# Reading a nanobody interface with CysO-cysteine peptidase, swap by swap

The target is CysO-cysteine peptidase from Acidimicrobiia: MLKISSGLINGIIDHAEVHFPIEVCGLISGVDDDVYEVYRTRNDANSEVLYQLNPLDYLKADRDAQTKGFEIIGVYHSHTSSEAFPSPTDLRLAPDPNWHYLIVSLKMQPPQVRSFRMVDGAIIEEDVLSSIM

The starting binder is a 123-residue nanobody: QVQLQESGGGLVQAGGSLRLSCTTSGRSISGHNKSWFRQAPGEEREFVGAINSRGEILDYADSVKGRFTISRDNAKNTFYLQMNSLKTEDTAVYYCAASPFALIFREESYAYWGQGTQVTVSS

Numbering runs sequentially along each chain, without an antibody scheme. Structures and outcomes alike are computed: each verdict rests on a modelled interface, with nothing measured at the bench.

The site on the target combines a helical face carrying Y58, L59 and D62, a loop from L50 to L53, and a stretch from L91 to W99. It offers aromatic and aliphatic surface alongside polar Q52 and the acids D62 and D96.

At the start, the binder's CDR1 loop meets those acids, with R27 forming a salt bridge to target D62 and H32 a hydrogen bond to target D96. CDR3 covers the hydrophobic surface. Each mutant is built from, and compared with, the best design so far, called the template.

## P100S

Judged against the template, P100S confers diminished predicted binding. Binder P100, in CDR3, rests against target Y58 and W99 and shares a backbone hydrogen bond with target D96. The serine mutant cannot be placed reliably. A small polar side chain probably suits those aromatic rings less well, and it gives up proline's restraint on the loop. P100 stays.

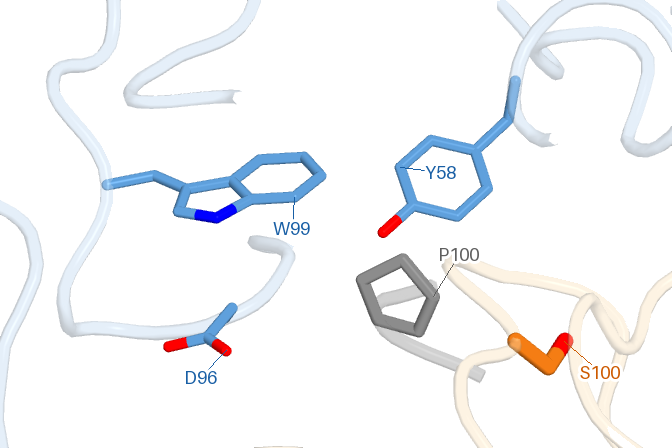
P100S laid onto the template's pose near target Y58, D96 and W99, with the old side chain gray, the new one orange and target residues blue. These views use one predicted model apiece and draw its polar contacts as dashes; the text counts only contacts that most of the models share.

## S28R/H32Y

The S28R/H32Y mutant's engagement with the target is predicted to fade sharply. In the binder's CDR1, S28 has no lasting contact, while H32 lies against target D96 and hydrogen-bonds to it. No dependable binding mode emerges for the mutant. The longer tyrosine may disrupt the D96 interaction, but neither swap is tested alone. Both are dropped.

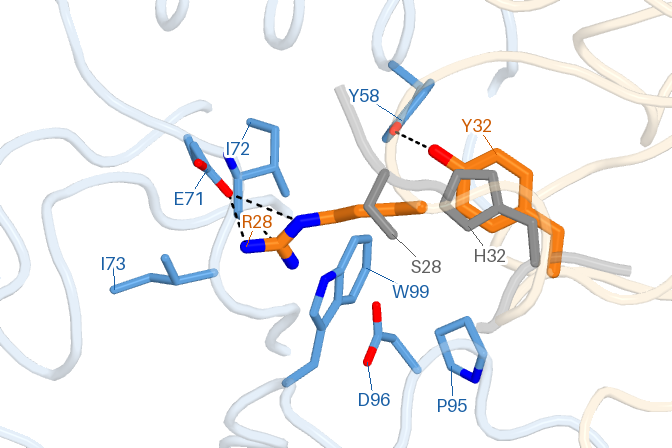
S28R/H32Y with nearby target residues, including Y58, E71, D96 and W99.

## G31F

Introducing G31F greatly decreases the binder's predicted affinity. G31, in CDR1, just grazes target D96, P97 and N98, and with phenylalanine the binder's position becomes uncertain. A plausible reading is that CDR1 passes too close to this target loop to fit a ring. The template is unchanged.

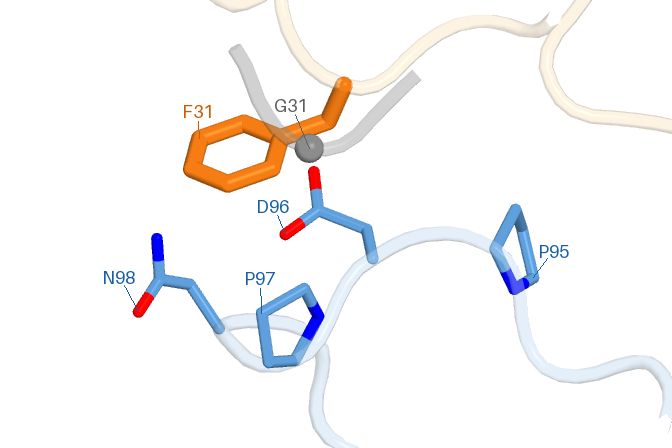
G31F beside target P95, D96, P97 and N98.

## G31N/E108I

The binder is changed by G31N/E108I, and what follows is a large predicted impairment. Asparagine adds a polar side chain by the target's D96 loop, while isoleucine replaces a CDR3 glutamate that only brushes target P55. Without a trustworthy structure or separate mutants, crowding at binder position 31 cannot be told apart from the loss of charge. Neither swap is kept.

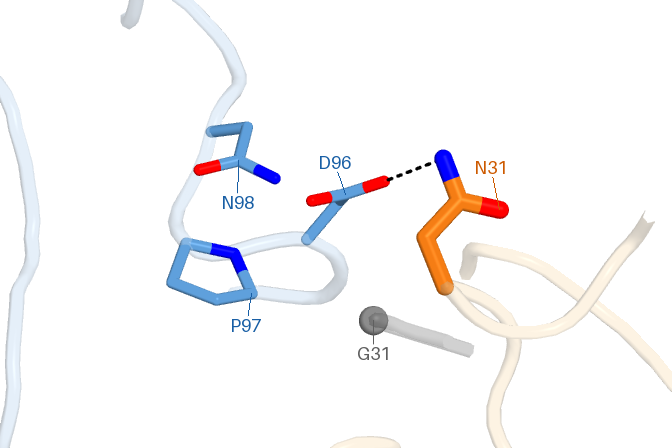
G31N beside target D96, P97 and N98.

## G31H/H32Y

Compared with the template, G31H/H32Y confers much weaker modelled binding. It enlarges adjacent CDR1 residues facing target D96 and replaces the histidine that hydrogen-bonds there. The complex has no convincing arrangement. Each position has appeared in another poor mutant, so either swap could contribute, and both are left behind.

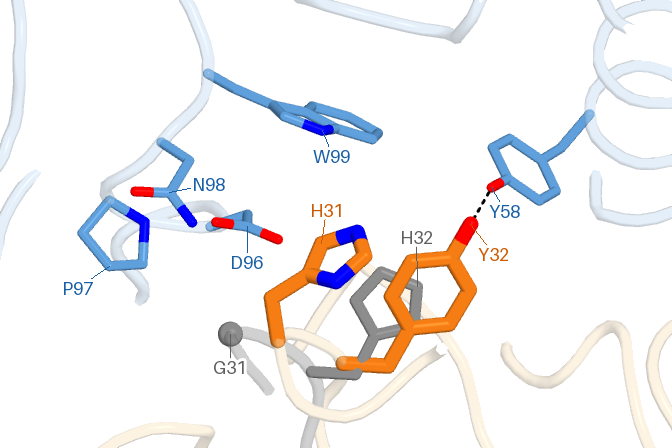
G31H/H32Y with target Y58 and the stretch from D96 to W99.

## R27I/S53R

With R27I/S53R, engagement is expected to fall steeply. Isoleucine cannot make binder R27's salt bridge to target D62. In CDR2, a long arginine replaces a serine that skims target P97. Lost charge pairing or added bulk could be responsible, though the mutant's placement is too uncertain to say. The template stands.

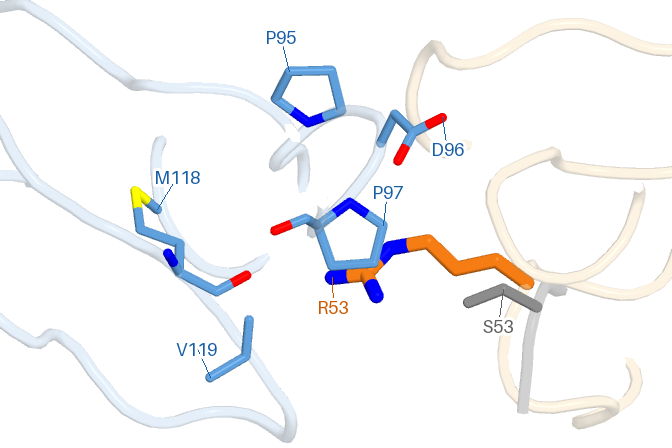
S53R laid onto the template's pose, with target P95, D96, P97, M118 and V119.

## G31Y

Putting G31Y into the binder sharply lowers its computed affinity. Glycine's light contact with the target's D96 loop gives way to an unsettled complex. Tyrosine offers a hydroxyl that phenylalanine lacks, but that apparently cannot offset the ring's bulk. Glycine stays.

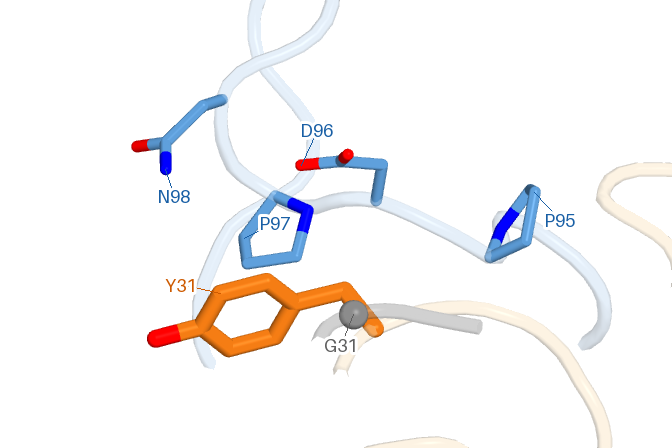
G31Y beside target P95, D96, P97 and N98.

## G31Q

The swap is G31Q, and the predicted result is severe impairment. Even flexible, polar glutamine yields no reliable fit beside target D96, P97 and N98, so the template keeps G31. Aromatic and polar replacements fare alike, suggesting that this position needs glycine's tiny size or its unusual backbone freedom.

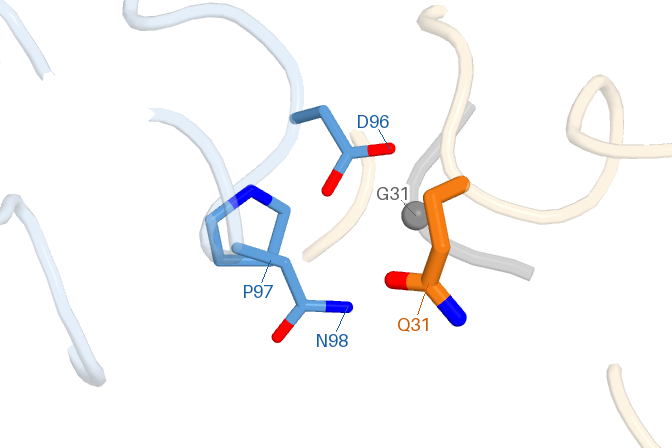
G31Q beside target D96, P97 and N98.

## A102W

Relative to the template, A102W confers reduced predicted binding. Binder A102, in CDR3, sits against target L93, and tryptophan does the same without finding another partner. The contacts do not explain the loss, although the large ring may be awkward to accommodate. Alanine is retained.

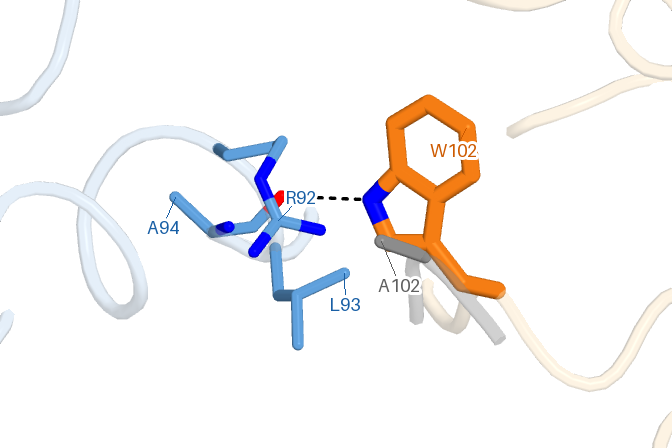
A102W with target R92, L93 and A94.

## F101H

The F101H mutant's engagement with the target is predicted to intensify. In CDR3, binder F101 lies against target L53, Y58, P95 and W99. Histidine keeps L53, trades the others for target Y51 and L93, and hydrogen-bonds through its backbone to target Q52.

The binder shifts as well. Its L103 gains contact with target L50 and a backbone hydrogen bond to Q52, and its Y112 reaches target L59. In exchange, binder H32 and P100 lose their hydrogen bonds to target D96, and binder A102 leaves target L93. The smaller, more polar ring may let CDR3 settle along the target's Q52 loop. This mutant becomes the template.

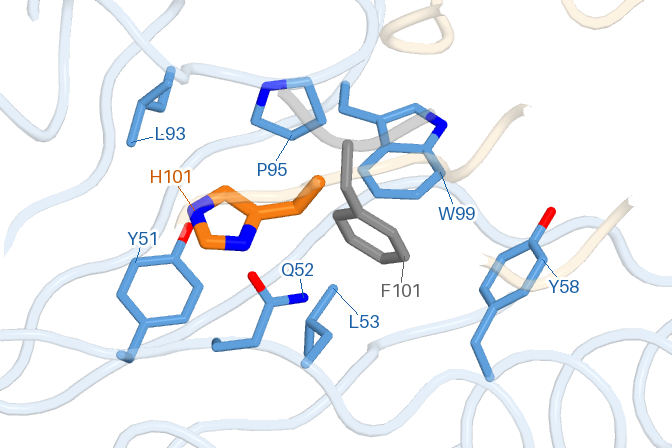
F101H among target Y51, Q52, L53, Y58, L93, P95 and W99.

## S109T/Y110F

Introducing S109T/Y110F increases predicted affinity. Binder S109, in CDR3, only grazes target Q52 and P55, whereas threonine, with its extra methyl group, packs against Q52. Binder position 110 loses its hydroxyl and remains in glancing contact with target P55. The new packing is a tempting explanation, but this pair alone cannot assign credit. Both swaps join the template.

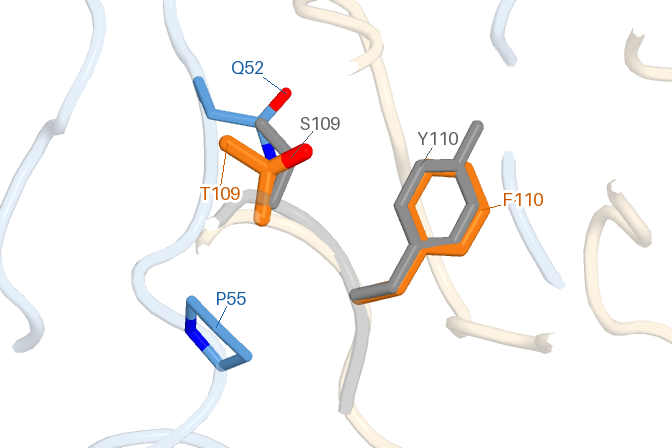
S109T/Y110F beside target Q52 and P55.

## S99T/L103I

The binder is changed by S99T/L103I, and modelled binding is enhanced. Both swaps put beta-branched residues in CDR3. Binder S99 has no stable partner, while T99 lightly meets target P55. Binder I103 keeps leucine's contacts with target L50 and L93 and its backbone hydrogen bond to Q52, and adds target Y51.

Meanwhile, binder H101 stops packing against target Q52 and L53. A snugger hydrophobic fit or a stiffer loop might outweigh that loss, though the swaps are not separated. Both are carried forward.

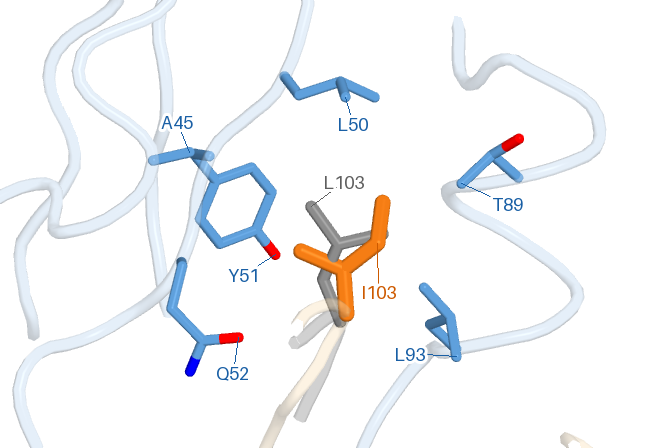
L103I among target A45, L50, Y51, Q52, T89 and L93.

## F110Y

Judged against the template, F110Y confers greatly diminished predicted binding. Binder F110 only skims target P55, yet restoring the hydroxyl leaves no credible binding mode. So light a contact does not explain the drop. Earlier templates do dock with tyrosine here, so its cost may depend on the surrounding CDR3 swaps. F110 stays.

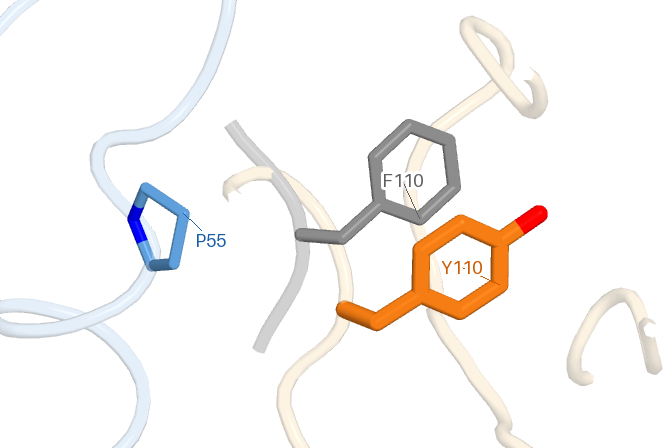
F110Y beside target P55.

## T109S

The T109S mutant's engagement is expected to remain about steady. Binder T109 packs against target Q52, while serine hydrogen-bonds to it, and binder H101 loses its backbone bond to that same glutamine. These changes may roughly cancel. The result also hints that the earlier S109T/Y110F gain owes more to phenylalanine. The template keeps T109.

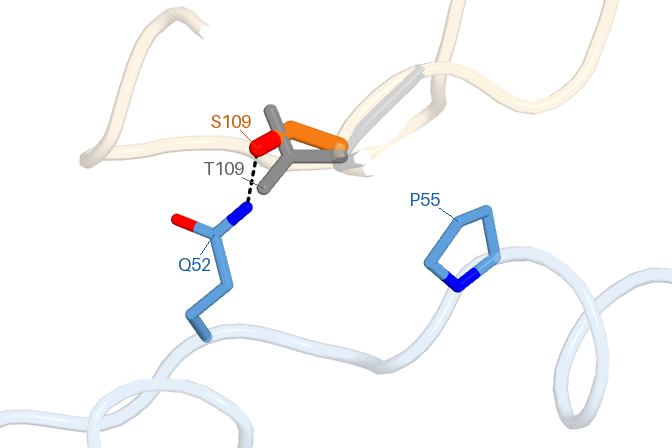
T109S beside target Q52 and P55.

## H101W/F110Y

Introducing H101W/F110Y greatly decreases computed affinity. Tryptophan preserves binder H101's contacts with target Y51 and L93 and its backbone bond to Q52. It also spreads onto target Q52, L53, D90, A94 and P95 and hydrogen-bonds to the Y51 backbone. Binder position 110 still just brushes target P55.

F110Y is very costly alone and could account for the drop. Tryptophan's wider reach does not rescue it, and neither swap is kept.

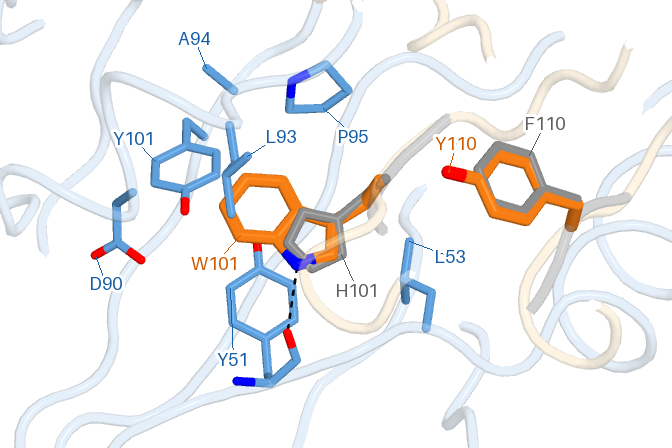
H101W/F110Y with target residues including Y51, L53, D90, L93 and P95.

## R27Y/H101W

The swaps are R27Y/H101W, and what follows for predicted binding is impairment. In this template, binder R27 forms salt bridges with target D62 and E71 and rests against Q66. Uncharged tyrosine merely grazes Q66 and E71.

Binder W101 again packs broadly and bonds to the backbone of target Y51. Elsewhere, binder N33 gains a hydrogen bond to the backbone of target L93, while binder Y112 loses its bond to target Y58. The missing salt bridges are a plausible cause, but tryptophan is never tested alone and may share the blame. The template is unchanged.

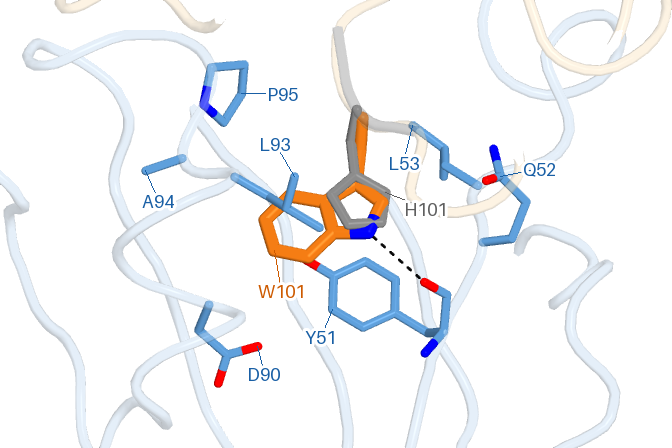
H101W among target Y51, Q52, L53, D90, L93 and P95.

## The final design

The best design carries S99T/F101H/L103I/S109T/Y110F and is predicted to bind far better than the start, with a confidently modelled interface.

Its sequence is: QVQLQESGGGLVQAGGSLRLSCTTSGRSISGHNKSWFRQAPGEEREFVGAINSRGEILDYADSVKGRFTISRDNAKNTFYLQMNSLKTEDTAVYYCAATPHAIIFREETFAYWGQGTQVTVSS

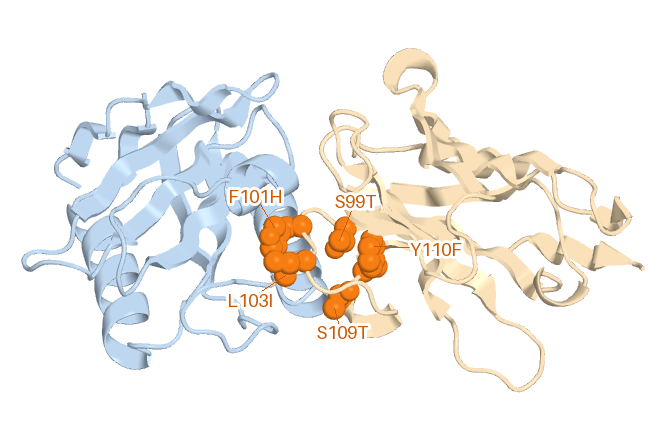
The final complex, with the target pale blue, the binder pale orange and side chains that differ from the start as orange spheres.

## What this target wants from a binder

The predictions favor a CDR3 that hydrogen-bonds to target Q52 through the backbone of H101, I103 and I104, with medium-sized side chains covering target L50, Y51 and L93. Histidine is preferred to phenylalanine at binder position 101. Binder P100, A111 and Y112 cover the surface around target Y58. In the final loop, position 110 favors phenylalanine over tyrosine, while 109 accepts threonine or serine.

In CDR1, the favored design keeps G31, which ends up in a backbone hydrogen bond with target D96, along with H32 and a positive R27 facing target D62 and E71. In CDR2, binder N52, R54 and L58 hydrogen-bond around target R92, though no swap probes them.

The predictions argue against larger residues at binder position 31, serine at 100 and tryptophan at 102. Replacing R27 or H32, or installing W101, also fares poorly, but only paired swaps support those cautions. A bigger side chain can touch more of this target without the design's predicted binding improving.